# Substitutions in a minibinder against a TerB family protein

The target was a TerB family tellurite resistance protein from Myxococcia.

Target sequence: MAAMNAQQESMVKSLVAVAWADGRMEQEESEVVQALVSAFEIAPEDVEAVLEYARTPRTLDDAPIAGLTPEQRKTLLEHAVILTYIDGEQDAQERAVLRDLIGRLGLSEEEAATILVTAEERARRLLDLL

Starting minibinder: MSRLEKVAELFIDVIKRMVPEISKKEVKEVRKLFQKLIKRFRKENPNPGPDELMFQSLVLGVLAIQILRLLLKIYKAKRKKKGGKGKNNN

Predicted structure:
């Protein structure tokens, strides 16, 4: 099956931390984020811990990025861009959160810029043209 | 049912729980939006790996949040109108 392994647990937790850091986690966002966690095939013994992680306020300091490979860090940034499009476009705070994340991930400015442009274009294409 | 279709159904369940006023017609329209997005994902990448599936699930989740916010705005306004105002009502 297309099961997600325990390494993807760190990715999921990091994305949750990004969502909280944006300061826009209200009840409806939290319910969808928890459904997302349930949809990812995390090991059964770990699912409740990840759900509790998702229900607790987080900052980027809480994101377990140290265990991510360089490629996973790039993937995390790409995915984090999508989360900042919940309102249909980024604002200044969402851009600041992404900039902080980029610094923590240790990505070069060139790598990060390429990822941001590509992910933003894809998000806009997928979400705006429905 | 595909993996992404199962994810979309989980989001539909959230929407129904949070907006109990939603009609069967509205649910059908929401499902059509998710299916349209899923078809677009298949067009872009017919054989997605785990990272791509996570990305696609996140996009569905963003769409779900946008839909939920719109519906709550509509139905919270209707709840407030019914409870508070207007000589035209009864």
């Amino acid at each position: 099956m297309a099961a997600m392994n325990a390494q993807q647990e760190s990715m999921v937790k990091s994305l949750v931390a990004v969502a909280w850091a944006d300061g826009r986690m209200e009840q409806e966002e939290s319910e969808v984020v928890q459904a997302l966690v349930s949809a990812f095939e995390i090991a059964p013994e770990d699912v409740e811990a990840v759900l509790e992680y998702a229900r607790t306020p987080r900052t980027l300091d809480d994101a377990p990025i140290a265990g991510l490979t360089p490629e996973q860090r790039k993937t995390l940034l790409e995915h984090a861009v999508i989360l900042t499009y919940i309102d249909g476009e980024q604002d200044a705070q969402e851009r600041a959160v992404l900039r902080d994340l980029i610094g923590r991930l240790g990505l070069s400015e060139e790598e990060a810029a390429t990822i941001l442009v590509t992910a933003e274009e894809r998000a806009r294409r997928l979400l705006d043209l429905l | 049912m595909s993996r992404l279709e199962k994810v979309a159904e989980l989001f539909i369940d959230v929407i129904k729980r949070m907006v109990p006023e939603i009609s069967k017609k509205e649910v059908k329209e929401v499902r059509k939006l998710f299916q349209k997005l899923i078809k677009r994902f298949r067009k872009e990448n017919p054989n997605p790996g785990p990272d791509e599936l996570m990305f696609q699930s996140l996009v569905l989740g963003v769409l779900a949040i946008q839909i939920l916010r719109l519906l709550l705005k509509i139905y919270k306004a209707k709840r407030k109108k019914k409870g508070g105002k207007g000589k035209n009502n009864n």

All structures and binding outcomes described here are computational predictions, not experimental measurements.

1. Leu58→His ranked far worse than the starting design. Leu58, on the binder's third helix, had rested against the target's Leu15 and His79. With histidine, the model could not place the binder reliably, so no new contacts could be read. A polar ring may have suited this partly hydrophobic site poorly in the starting arrangement.

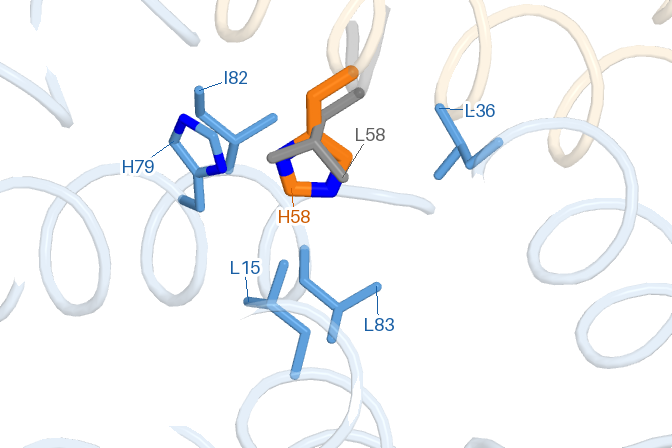
Leu58→His is shown with the old side chain in gray, the new one in orange, and target residues including Leu15 and His79 in blue. The close-ups each come from a single predicted structure, whose polar contacts are dashed; a bond that most other predictions lack is treated as absent in the text.

2. Phe55→Leu, on the same helix, was disfavored by the calculation. Leucine still reached the target's His79, Ile82 and Arg122, but the binder's Glu44 lost its salt bridge to Arg122, and its Val59 left Ile82. The smaller side chain may have supported the surrounding contacts less well in this design.

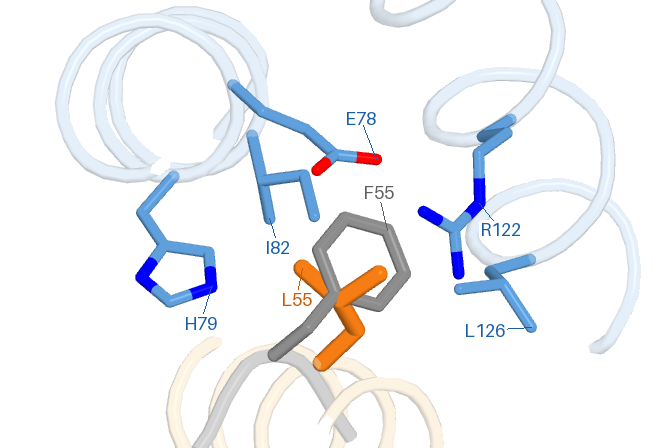
Phe55→Leu is shown near target His79, Ile82 and Arg122.

3. With Glu52→Tyr, the modelled interface deteriorated sharply. Glu52, early in the third helix, had formed a salt bridge with the target's Arg122. Neutral, bulky tyrosine could not supply that charge pairing, which plausibly explained why no dependable binding arrangement emerged.

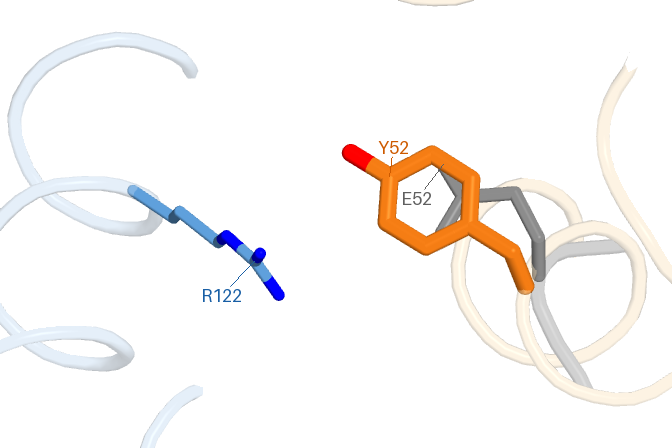
Glu52→Tyr is shown with target Arg122.

4. Leu58→Pro ranked much worse, and the binder's position on the target became uncertain. Proline lacks a backbone amide hydrogen and tends to disrupt helices, so it probably distorted the third helix while removing the leucine that met the target's Leu15 and His79.

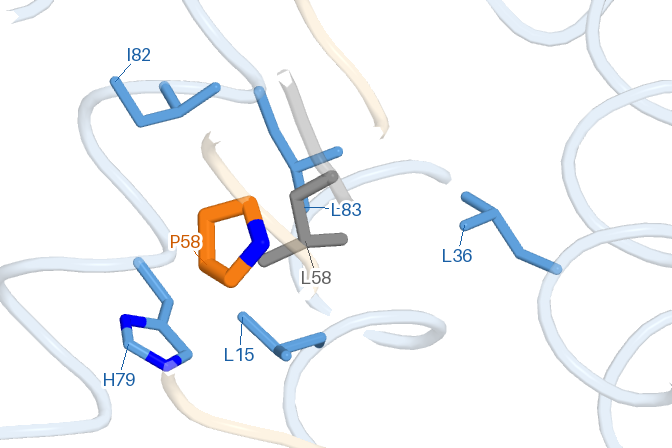
Leu58→Pro is laid onto the earlier design's pose, near target Leu15 and His79.

5. Leu72→Lys made the modelled interaction stronger, and this variant became the current lead. Leucine, late in the third helix, had lain against the target's Glu28 without complementing its charge. Lysine formed a salt bridge with it, the likely source of the gain. The binder's Lys36 also gained a hydrogen bond to the backbone of target Leu129.

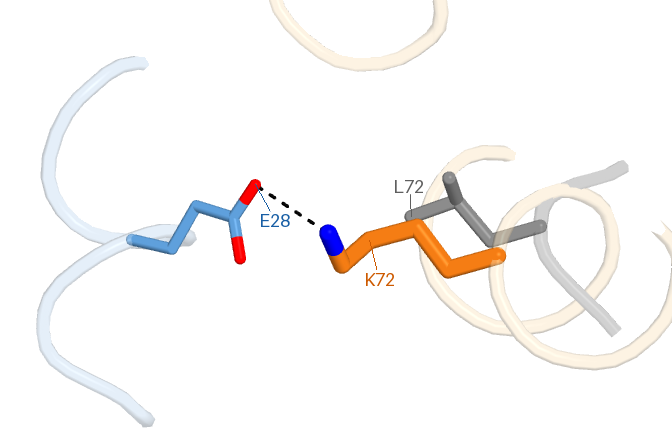
Leu72→Lys is shown with target Glu28.

6. Phe55→Leu, now made alongside Lys72, ranked far worse than the current lead. Phenylalanine had touched the target's His79, Ile82, Arg122 and Leu126, and leucine kept all but Leu126. Backbone hydrogen bonds from the binder's Arg3 to target Ala39 and from its Lys36 to target Leu129 also disappeared, suggesting that the effect spread beyond the substituted site.

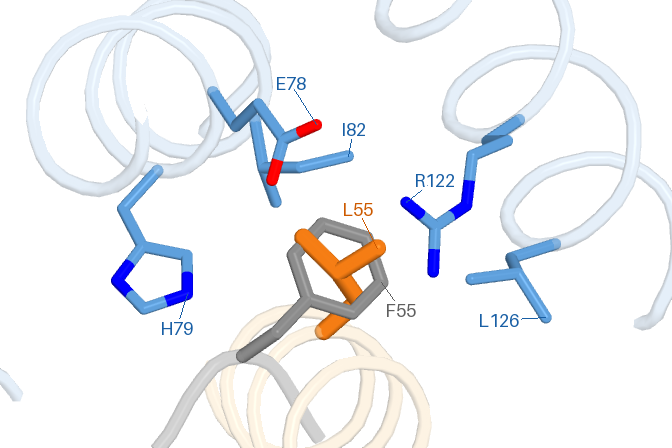
Phe55→Leu is shown near target His79, Ile82, Arg122 and Leu126.

7. The calculation favored Ser57→Gln, which joined Lys72 in the current lead. The short serine on the third helix had only grazed the target's Leu36 and Phe40. Glutamine lay against target Ala39 and hydrogen-bonded to its backbone, so the extra reach of a polar side chain probably helped. On the binder's first helix, Phe11 shifted from target Val32 and Leu36 toward Ser38 and Ala39.

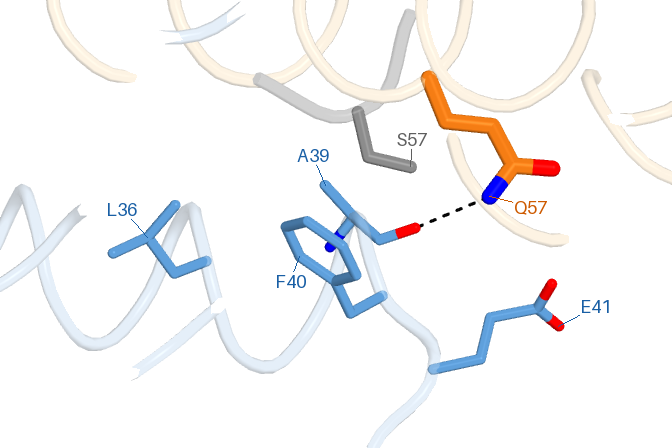
Ser57→Gln is shown with target Leu36, Ala39 and Phe40.

8. Phe11→Leu left the ranking essentially unchanged and was not kept. The ring had covered the target's Ala35, Ser38 and Ala39, whereas leucine reached only Ala35 and Ser38. A smaller hydrophobic side chain apparently sufficed against these small residues.

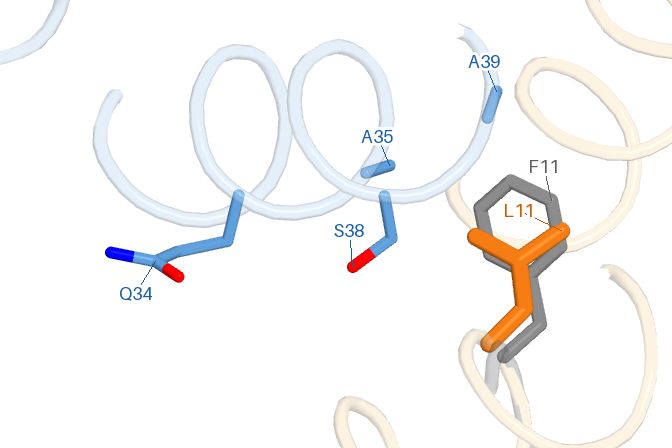
Phe11→Leu is shown beside target Ala35, Ser38 and Ala39.

9. Met18→Leu + Leu58→His + Leu68→Met ranked level with the current lead, which stayed in place. Positions 18 and 68, on the first and third helices, both remained against the target's Glu31. Leu58 had touched target Ala39 and His79; histidine hydrogen-bonded to His79 and met Leu36, Phe40, Ile82 and Leu83. The substitution that had been so costly alone was thus tolerated here, though either the changed lead or the accompanying substitutions could have been responsible.

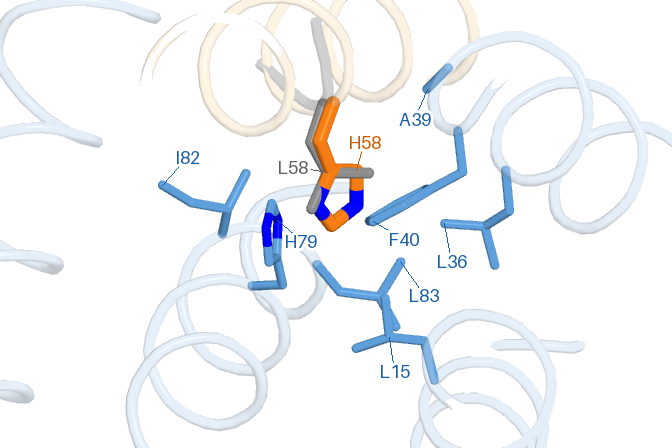
Leu58→His is shown among target Leu36, Phe40, His79, Ile82 and Leu83.

10. The modelled interaction got weaker with Ile65→Met. Isoleucine, midway along the third helix, had fitted among the target's Glu31, Val32, Ala35 and Ile86. Methionine lost Ile86, and the binder's neighboring Gln66 lost its hydrogen bond to the backbone of target Tyr85. A compact, branched side chain seemed to fill this space better than a flexible one.

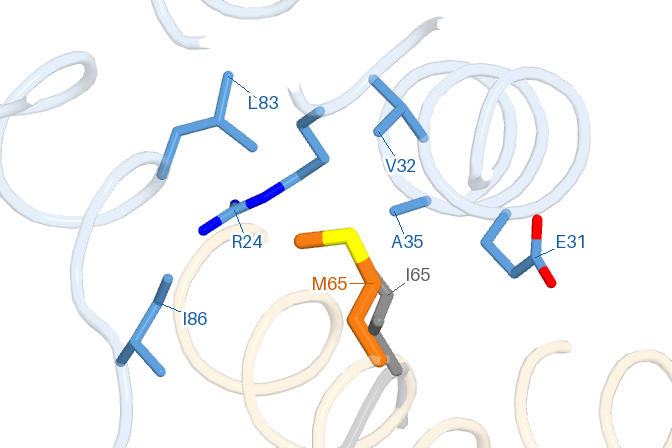
Ile65→Met is shown with target Glu31, Val32, Ala35 and Ile86.

11. Leu58→Tyr + Val62→Tyr + Gln66→Leu was strongly disfavored, and the model settled on no reliable complex. Along the third helix, Leu58 had met the target's Ala39 and His79, Val62 had nestled among Ile82, Leu83, Tyr85, Ile86 and Leu127, and Gln66 had hydrogen-bonded to the Tyr85 backbone. The tyrosines may have crowded this face, and leucine could not make that hydrogen bond, but the individual effects could not be separated.

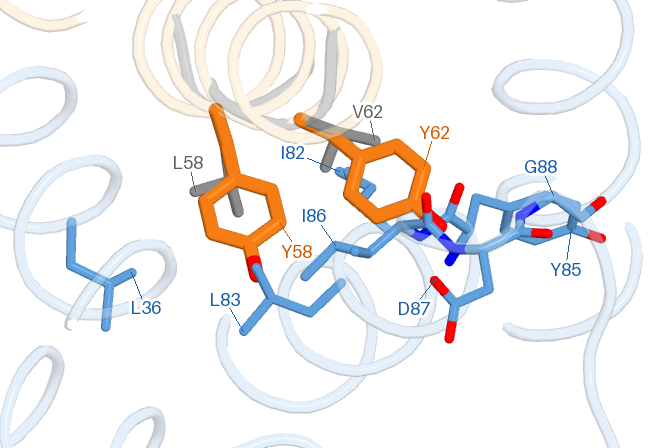
Val62→Tyr and Leu58→Tyr are laid onto the earlier design's pose, near target Leu36, Ile82, Leu83, Tyr85 and Ile86.

12. Phe55→Tyr made no appreciable difference to the ranking and was set aside. Tyrosine preserved the contacts with the target's Ile82, Arg122 and Leu126 and exchanged Glu78 for His79. The added hydroxyl appeared to fit, but it formed no hydrogen bond with the target.

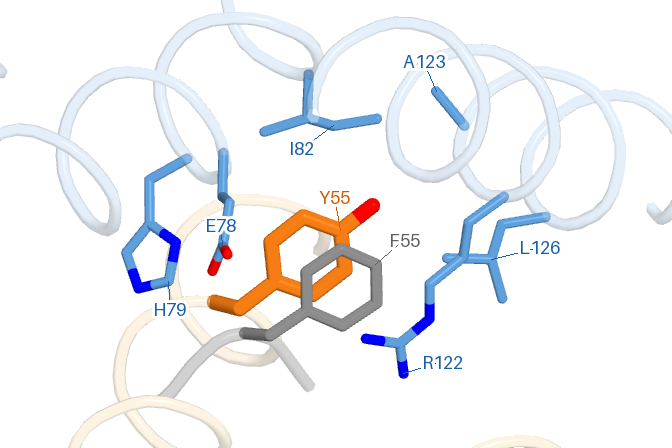
Phe55→Tyr is shown near target Glu78, His79, Ile82, Arg122 and Leu126.

13. Val7→His was neither favored nor disfavored, so valine stayed. On the first helix, valine had leaned on the target's Glu41, while histidine merely brushed Ser38. That contact with Glu41 therefore seemed dispensable, or was offset by changes elsewhere, such as a new salt bridge from the binder's Lys72 to target Glu29.

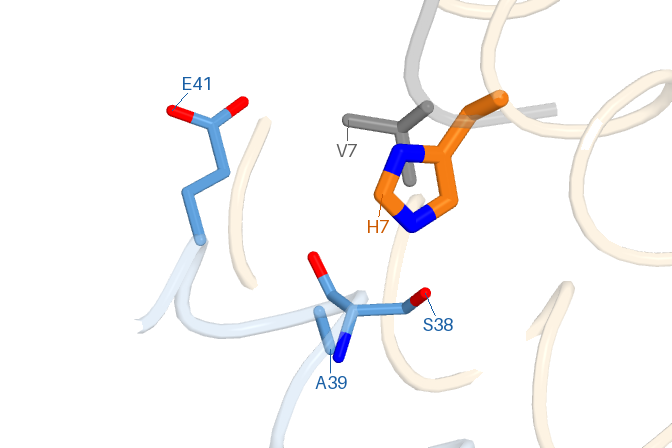
Val7→His is shown beside target Ser38 and Glu41.

14. With Lys6→Arg + Phe55→Leu + Leu68→Ile, the modelled interface improved, and all three passed into the current lead. Lys6, on the first helix, had made no lasting contact, but arginine formed a salt bridge with the target's Glu41. Leu55 kept target Ile82 and Arg122 while giving up Glu78 and Leu126, and Ile68 stayed against Glu31. The new charge pair was a plausible contributor, although no variant isolated it. Leu55 had been disfavored twice alone in earlier designs, so it may only have been tolerated here.

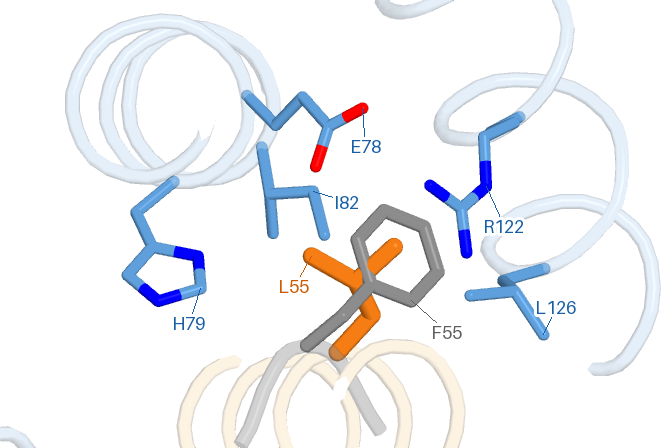
Phe55→Leu is shown with target Glu78, Ile82, Arg122 and Leu126.

15. Val7→Tyr ranked far worse than the current lead. Tyrosine kept valine's contact with the target's Glu41 and added a hydrogen bond to it, but the binder's Arg6 lost its salt bridge to that same residue. The large ring may have displaced a more valuable partner, which had been absent when histidine was tolerated at this position.

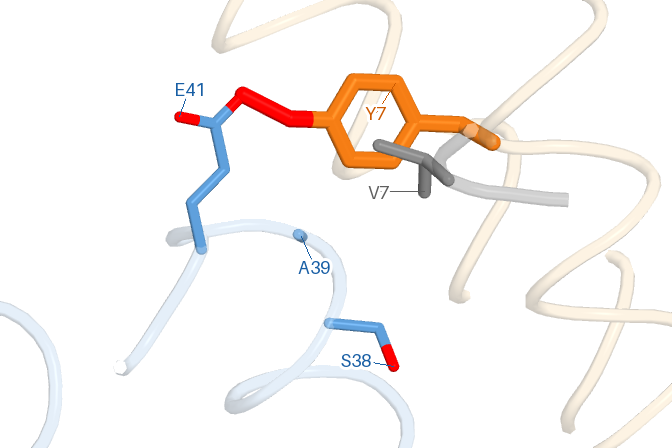
Val7→Tyr is shown beside target Ser38, Ala39 and Glu41.

16. Under Phe11→Trp, the modelled interface deteriorated. Tryptophan kept the target's Ala35 and Ser38 but traded Ala39 for Gln34, and the binder shifted. Along its first helix, Val7 left target Glu41, Leu10 left Ser38, and Arg17 lost its hydrogen bond to Gln34. A site that had accommodated phenylalanine and leucine was probably too tight for the larger ring system.

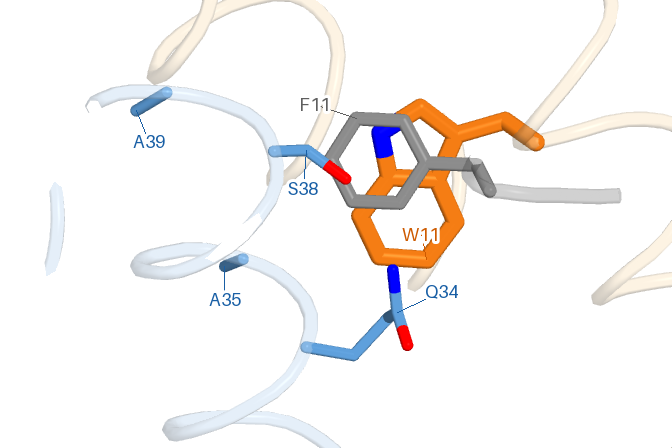
Phe11→Trp is shown with target Gln34, Ala35, Ser38 and Ala39.

The best design overall was variant 14, which carried Lys6→Arg + Phe55→Leu + Ser57→Gln + Leu68→Ile + Leu72→Lys. It ranked far better than the start, and its interface was predicted with confidence.

Final sequence: MSRLERVAELFIDVIKRMVPEISKKEVKEVRKLFQKLIKRFRKENPNPGPDELMLQQLVLGVLAIQIIRLLKKIYKAKRKKKGGKGKNNN

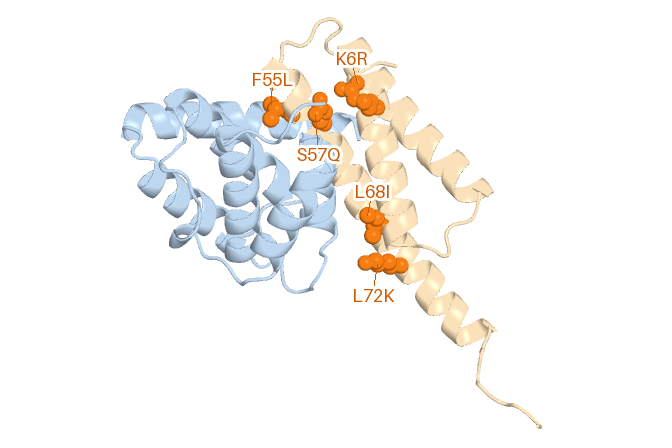
The final complex is shown with the target in pale blue, the binder in pale orange, and side chains that differ from the start as orange spheres.

The predictions favored a third helix with moderately sized hydrophobic side chains at binder positions 58, 59, 62 and 65, facing the target's Val32, His79, Ile82, Ile86 and Leu127. Position 55 accepted phenylalanine or tyrosine, and leucine only in one combination. Phenylalanine or leucine suited position 11, and the second helix contributed Leu37 and Phe41 against the target's Leu126, Leu129 and Leu130.

Around this core, the calculation favored complementary charges: the binder's Glu52 against target Arg122 and Arg125, Arg6 against Glu41, and Lys72 against the acidic stretch from Glu28 to Glu31, where its final partner was Glu31. Position 57 benefited from a polar side chain long enough to reach the backbone of target Ala39.

The predictions argued against proline at binder position 58, tyrosine at 52, methionine at 65, tryptophan at 11, tyrosine at 7 beside Arg6, and paired tyrosines at 58 and 62 together with the loss of Gln66. Histidine at 58 and leucine at 55 depended on the rest of the sequence, and neither was favored as a lone substitution.